A minibinder against a Hymenobacter DUF4844 protein

The surface we are looking at belongs to a DUF4844 domain-containing protein from Hymenobacter. It is built from helices and loops, with a run of acidic side chains beside a hydrophobic patch at the end of the chain. A 73-residue minibinder covered it with its strands and loops. Every structure and outcome you will meet was computed, and none was measured in an experiment.

Target sequence: MNGLIHKLEAYKSRDNFPVKEWANRGLMPSDDDIRQGMNLAVSEFADFLIAQISDGTIEPVDLQDKVQEYFDERDNYDFDTEEREYIVDVQCELVQLVGVNCGDLLF

Starting binder: MEVTARVTLVPGGPVNTLFIEFEDGSRRVSPAFKKDARNLEKDTTARARIRMEYVREHDGEPRYRILEIEALQ

Modelled complex:
């Protein structure tokens, strides 16, 4: 539990979209304020996951459903399609930490 | 805005890949979220209507968000 929460918290305190990694996706980096919003979206999702696992009563299968509800309740961001995909890739790293199969999620 | 194009939806990863051939012959590769392309068959080329929304200019290029992709018959 503590080690898992620590791993999730690390995503809140780092740049998940560093300028130099955008070329690996065939993209020019988005502007700083856009990337700040992208990091905020990751931080908000990390907090959501921490809250679910800190509950102590959520089974892994129930967590899958909770994560799907999270994504269903989110509107399209003010991000373009490529930015949104990049956010999803990072969010998938987070869900794999908590045992959720990202391939079973409907984005 | 809406455009008509030939599209091929290829599965891969958390989102699909959309290969787009526009009517003028130009081509583009874009992510396609599963919720936005529910009625497209995978690995099949079809004519489709793509509804998208302008988001901003970036480095001299317009950036868009795809809202819906619908196969035409």
């Amino acid at each position: 539990m503590n080690g898992l929460i620590h791993k999730l918290e690390a995503y809140k305190s780092r740049d998940n979209f560093p300028v130099k990694e955008w070329a690996n996706r065939g993209l020019m980096p988005s502007d700083d304020d856009i990337r700040q919003g992208m990091n905020l979206a990751v931080s908000e999702f990390a907090d959501f996951l921490i809250a679910q696992i800190s509950d102590g009563t959520i089974e892994p299968v129930d967590l899958q459903d909770k994560v799907q509800e999270y994504f269903d309740e989110r509107d399209n961001y003010d991000f373009d399609t490529e930015e949104r995909e990049y956010i999803v890739d990072v969010q998938c790293e987070l869900v794999q930490l908590v045992g959720v199969n990202c391939g079973d999620l409907l984005f | 805005m809406e455009v008509t194009a030939r599209v091929t939806l290829v599965p891969g990863g958390p989102v699909n890949t959309l290969f787009i051939e526009f009517e003028d012959g130009s081509r583009r590769v874009s992510p396609a979220f599963k919720k936005d392309a529910r009625n497209l068959e995978k690995d099949t080329t079809a004519r489709a209507r793509i509804r998208m929304e302008y988001v901003r200019e970036h480095d001299g290029e317009p950036r868009y968000r795809i809202l819906e992709i619908e196969a035409l018959q």

At the outset, the binder's P14, F33, K34 and K35 gathered around the target's terminal F107, while the binder's fourth and fifth strands lay along target residues 77 to 83. Each candidate was made from the best design so far, which I will call the template, and compared with it. All changes were in the binder.

1. We begin with H to Q at position 58, in the fourth strand, and D to N at position 59, in the following loop. H58 had rested on the target's M28 and hydrogen-bonded to the backbone of P29, while D59 grazed M28. Computed binding went up, and this became the template. Q58 lay against the target's S30 and D31, hydrogen-bonding to S30 and the D31 backbone, while N59 made only glancing contact. Either the new bonds or the removal of a negative charge could have helped.

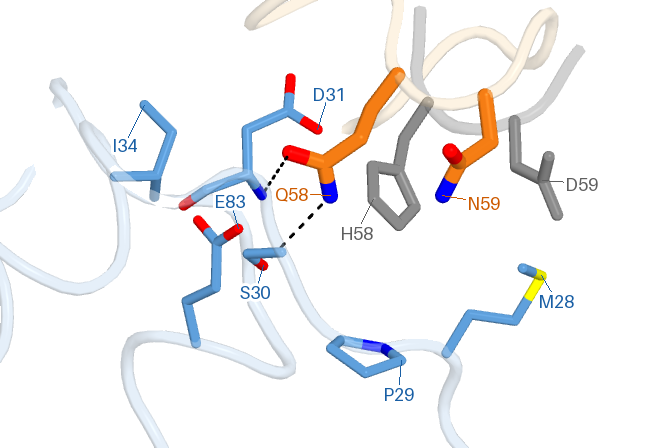
H to Q at 58 and D to N at 59, with old side chains gray, new ones orange, and target residues including M28, P29, S30 and D31 blue. These views use one predicted model apiece and draw its polar contacts as dashes; only those that persist from model to model count as bonds in the text.

2. Next came F to N at position 33, a loop site whose ring lay against the target's T81, R84, E85, V88 and F107. The candidate was predicted to bind far more weakly. The model found no reliable way to seat it, probably because a small polar amide could not replace so much nonpolar surface.

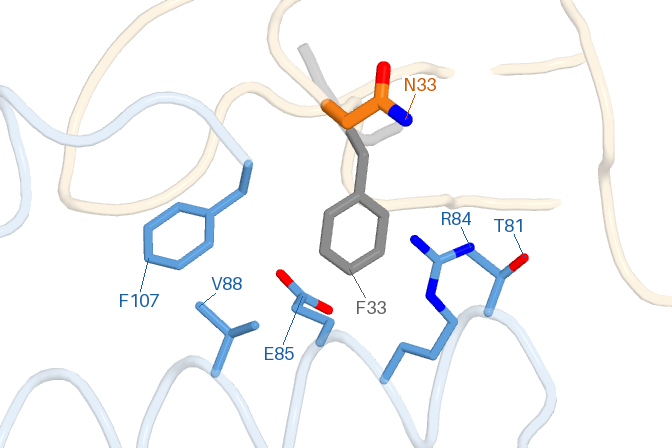
F to N at 33, laid onto the template's pose, with target T81, R84, E85, V88 and F107.

3. One residue along, the change was K to D at position 34. The lysine had touched the target's L106 and formed a backbone hydrogen bond with F107. Computed binding stayed about level, and the template was kept. D34 preserved both interactions, and the binder's K35 gained a hydrogen bond to the target's F71 backbone. A contact made through the main chain can evidently survive a charge reversal.

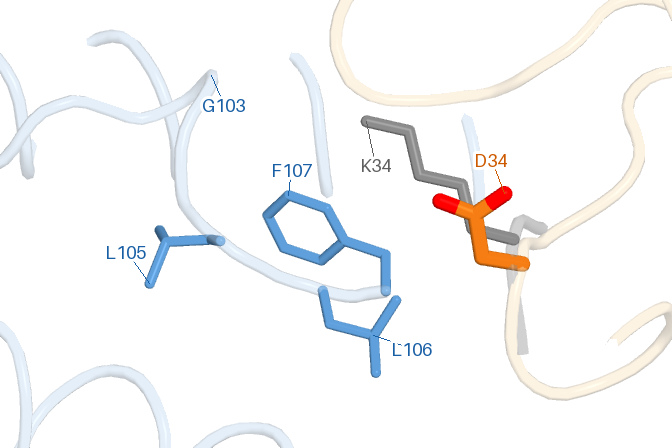
K to D at 34, near target L106 and F107.

4. In the third strand we had P to H at position 31, where proline sat against the target's T81, E82 and E85. This candidate underperformed in silico. H31 hydrogen-bonded to E82, as did the binder's S30, but contact with T81 went, and the binder's F33 lost touch with E85. The added bonds apparently did not make up for proline's close fit.

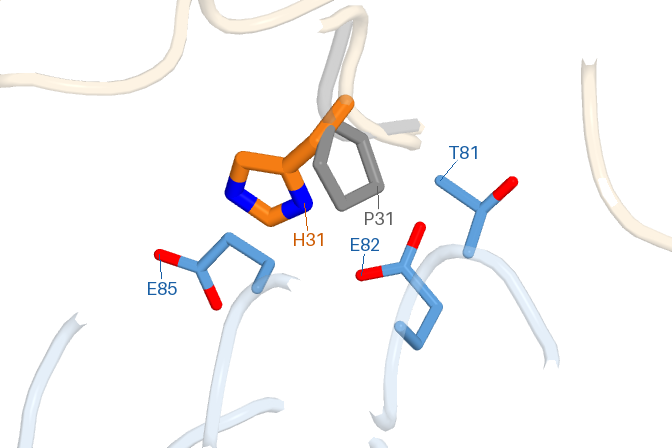
P to H at 31, with target T81, E82 and E85.

5. Consider F to Y at position 33, adding a hydroxyl to the ring that met the target's T81, R84, E85, V88 and F107. Computed binding fell steeply, and no dependable bound arrangement emerged. The site may have had neither room nor a partner for a polar tip.

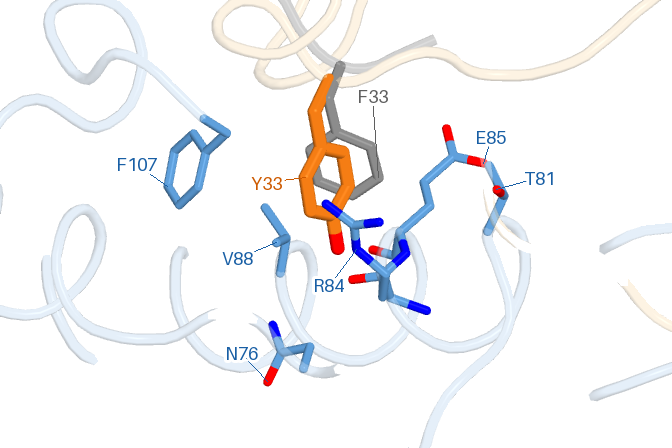
F to Y at 33, among target residues including R84, V88 and F107.

6. This candidate combined P to V at position 31 with V to I at position 55. The proline had contacted the target's T81, E82 and E85, and the fourth-strand valine F79 and D80. It came out far behind in the prediction, with no trustworthy placement on the target. Losing proline may have contributed, but the extra bulk at 55 was never tested alone.

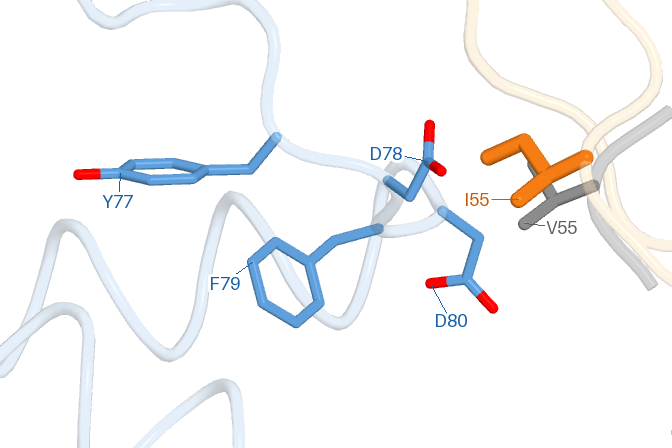
V to I at 55, beside target Y77, D78, F79 and D80.

7. Then came E to R at position 53, a fourth-strand site that only brushed the target's Y77. The candidate outperformed the template in silico and replaced it. R53 lay against Y77 and hydrogen-bonded to its backbone, while the binder's R65 left that ring and formed a salt bridge with the target's D75. Trading a negative charge for a long positive side chain plausibly suited this acidic loop.

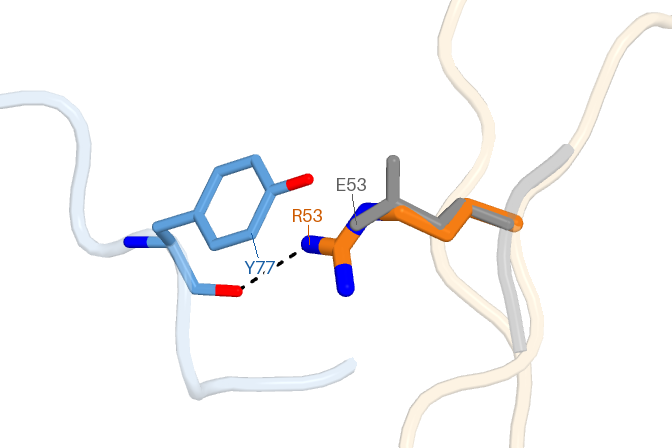
E to R at 53, beside target Y77.

8. With N to D at position 59, the original aspartate returned to a site that skimmed the target's M28, P29 and D31. Predicted binding was essentially unchanged, so N59 stayed. D59 sat near the like charge of D31, and the binder's Q58 lost its hydrogen bond to the target's S30, at no evident cost. This suggested that Q58 had supplied the gain in candidate 1.

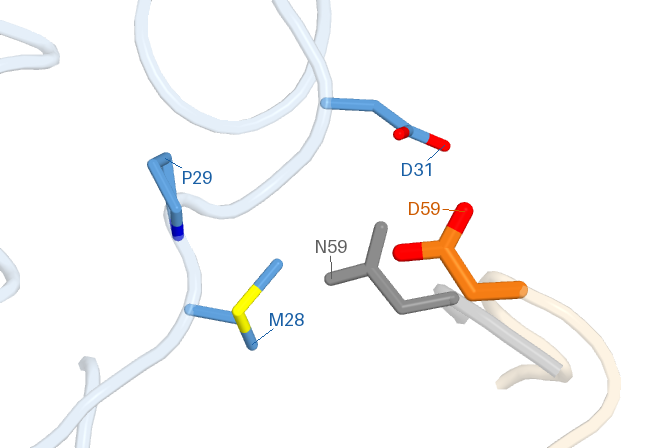
N to D at 59, with target M28, P29 and D31.

9. In the third strand, R to Y at position 28 replaced an arginine that formed a salt bridge with the target's E82. Computed binding went down. Y28 hardly reached E82, and losing the charge pair was the likely cost.

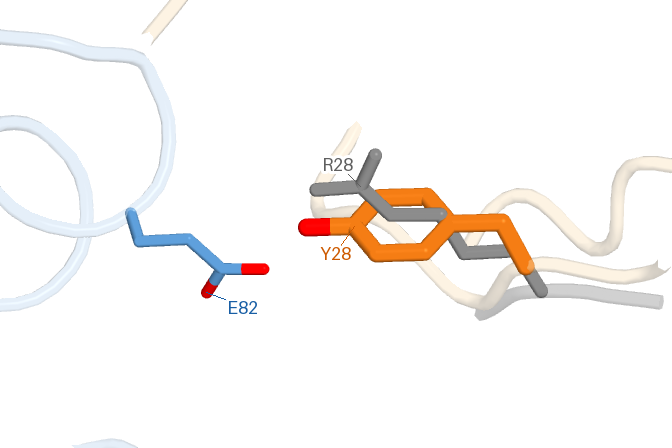
R to Y at 28, near target E82.

10. Now take R to P at position 56, in the fourth strand. This arginine had leaned on the target's I34, hydrogen-bonded to the D78 backbone and formed a salt bridge with E83. The candidate underperformed badly in silico and could not be placed with confidence. Proline offered neither the charge nor the reach, and may also have distorted the strand.

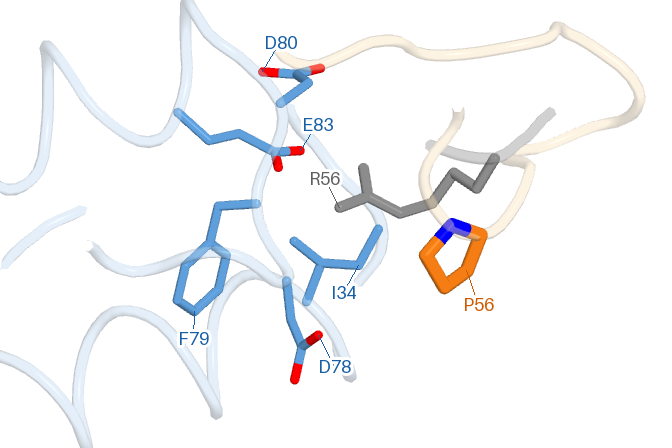
R to P at 56, with target residues including I34, D78 and E83.

11. Here R to E at position 56 accompanied Q to L at position 58. R56 had engaged the target's I34, D78 and E83, and Q58 had hydrogen-bonded to its S30 and D31. The pair was predicted to bind much more weakly. E56 faced the like charges of D80 and E83, while L58 merely touched the target's S30. Repulsion and lost hydrogen bonds were both plausible causes, and their shares could not be separated.

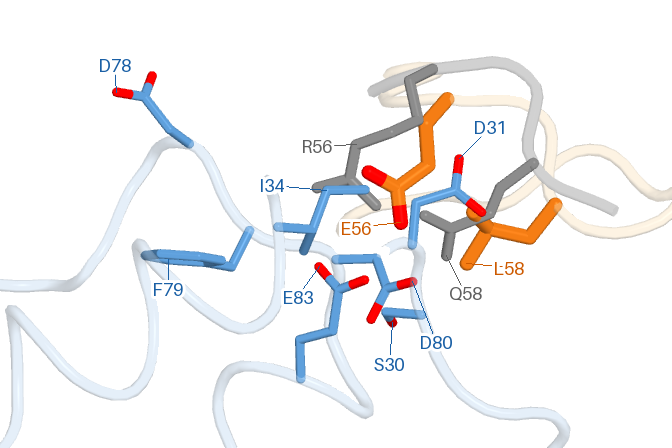
R to E at 56 and Q to L at 58, with target residues including S30, D31, D80 and E83.

12. F to Y at position 33 was tried on the template carrying R53, where the ring touched the target's R84, E85, V88 and F107. It came out far behind in the prediction, again without a credible bound position. The hydroxyl seemed just as unwelcome in this background.

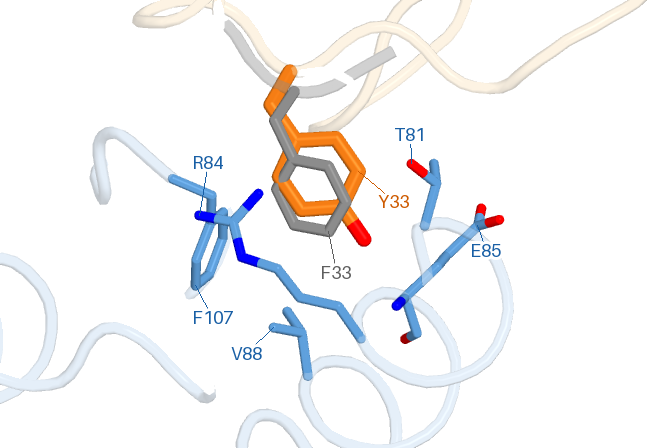
F to Y at 33, with target T81, R84, E85, V88 and F107.

13. P to A at position 31 trimmed the residue lying against the target's T81, E82 and E85. Predicted binding weakened. A31 kept only E85, and farther away the binder's R53 traded its hold on Y77 for a salt bridge with D78. Since larger and smaller replacements had both fallen behind, proline's particular shape or rigidity probably mattered.

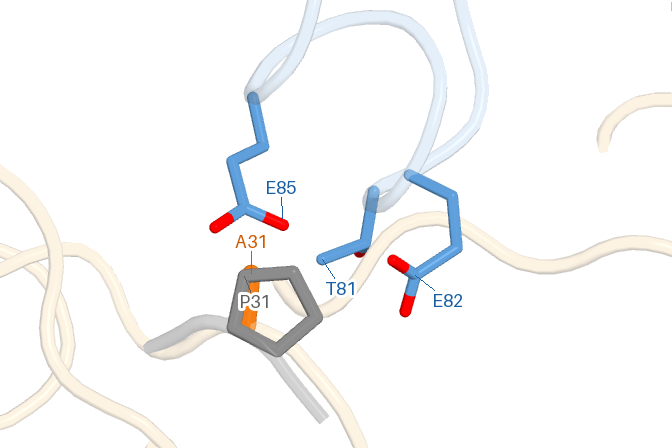
P to A at 31, beside target T81, E82 and E85.

14. In the fifth strand we had R to S at position 65. The arginine formed a salt bridge with the target's D75 and a hydrogen bond to the N76 backbone, but also pressed against the positively charged R84. This candidate was predicted to bind more tightly and became the template. S65 touched Y77 and hydrogen-bonded to R84 and the backbones of Y77 and F79. The binder's D36 gained a hydrogen bond to Y77, and its R53 and R56 paired with D78 and D80, though R56 lost its backbone bond. A small hydroxyl probably relieved the repulsion and let the loop settle closer.

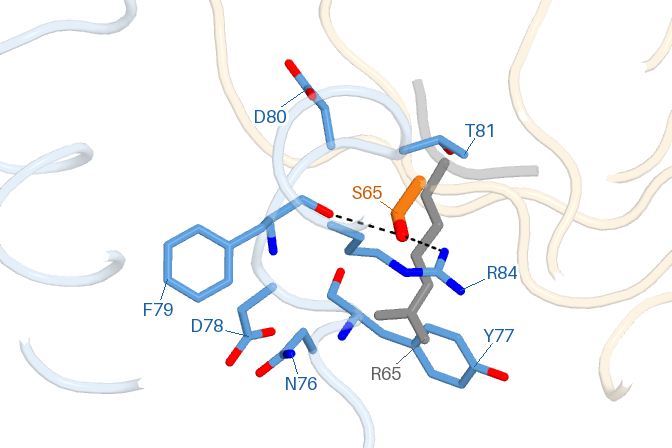
R to S at 65, with target residues including N76, Y77, F79 and R84.

15. The change A to V at position 46 fell on a fourth-strand residue with no lasting target contact. Computed binding held about steady, and the template stood. V46 did not engage the target either, which presumably explained the indifference.

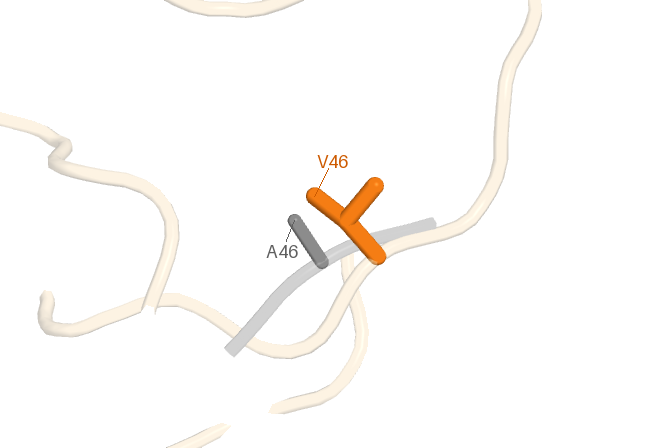
A to V at 46, with no target residue close enough to be drawn.

16. Next was D to N at position 36, a loop residue that touched and hydrogen-bonded to the target's Y77 and formed a salt bridge with R84. The candidate came out roughly even in the prediction and was not adopted. N36 hydrogen-bonded to both partners, so polar contact seemed sufficient without the charge.

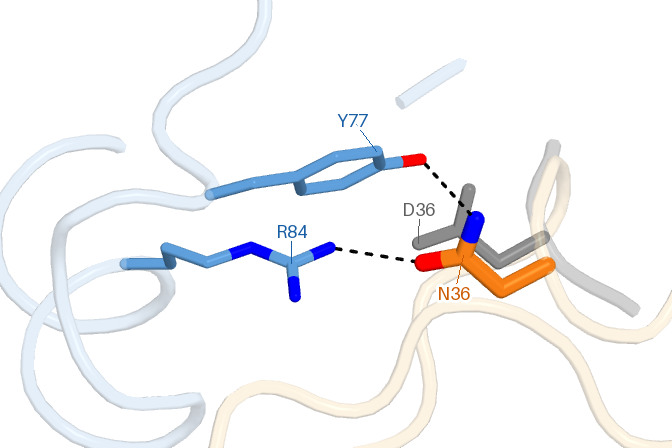
D to N at 36, with target Y77 and R84.

17. This one paired V to R at position 29 with K to M at position 34. The third-strand valine had grazed the target's E82, while the lysine touched L106 and bonded to the F107 backbone. It performed much like the template in silico, and neither change was kept. R29 still only skimmed E82, and M34 lost L106 but retained the backbone bond, again suggesting that this side chain mattered little.

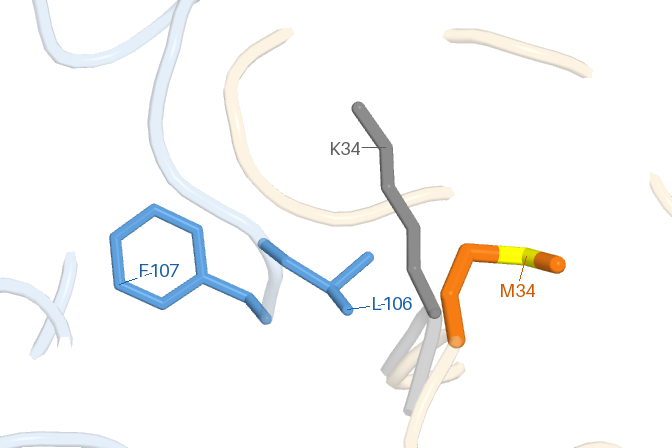
K to M at 34, near target L106 and F107.

18. S to E at position 30 came with F to M at position 33. The third-strand serine had lightly touched the target's T81 and E82, and the ring had contacted T81, R84, E85, V88 and F107. Computed binding dropped sharply. E30 sat near the like charge of E82, and M33 kept only R84 and E85. Either the repulsion or the lost hydrophobic contact could have been responsible, or both.

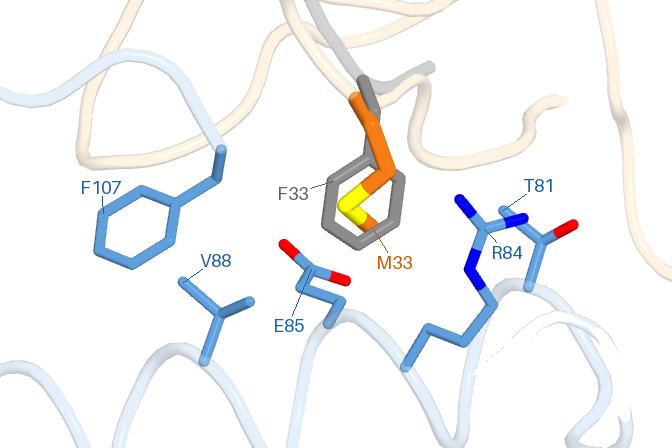
F to M at 33, with target T81, R84, E85, V88 and F107.

The best design overall was candidate 14, carrying R53, Q58, N59 and S65. It was predicted to bind far more tightly than the starting binder, with a confidently modelled interface.

Final binder: MEVTARVTLVPGGPVNTLFIEFEDGSRRVSPAFKKDARNLEKDTTARARIRMRYVREQNGEPRYSILEIEALQ

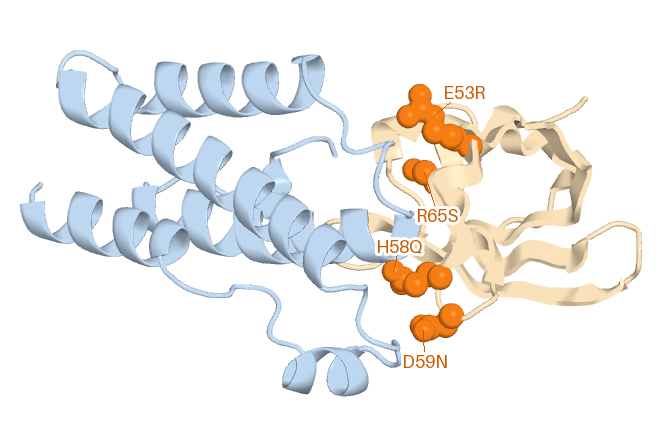
The final complex, with the target pale blue, the binder pale orange and side chains that differ from the start as orange spheres.

So what did this target want? The predictions favored phenylalanine at binder position 33, against the target's V88 and F107, and proline at 31, against T81, E82 and E85. Every candidate that replaced either fell behind. Along the acidic surface they favored arginine at binder positions 28, 53 and 56, facing the target's E82, D78, and D80 with E83, respectively. They also favored hydrogen-bonding side chains in the binder: glutamine at 58 for the target's S30 and D31, and a small serine at 65 beside its Y77 and R84.

Binder positions 34, 36, 46 and 59 tolerated the replacements tried. Backbone hydrogen bonds from binder residues 34 and 35 to the target's F107, and from 64 and 66 to T81, persisted from start to finish, though their importance was not tested directly. The predictions argued against a polar group at binder position 33, proline at 56 and, less certainly, acidic residues at 30 or 56. Even on this acidic target, they favored positive charge only where it could find a partner without crowding the target's R84.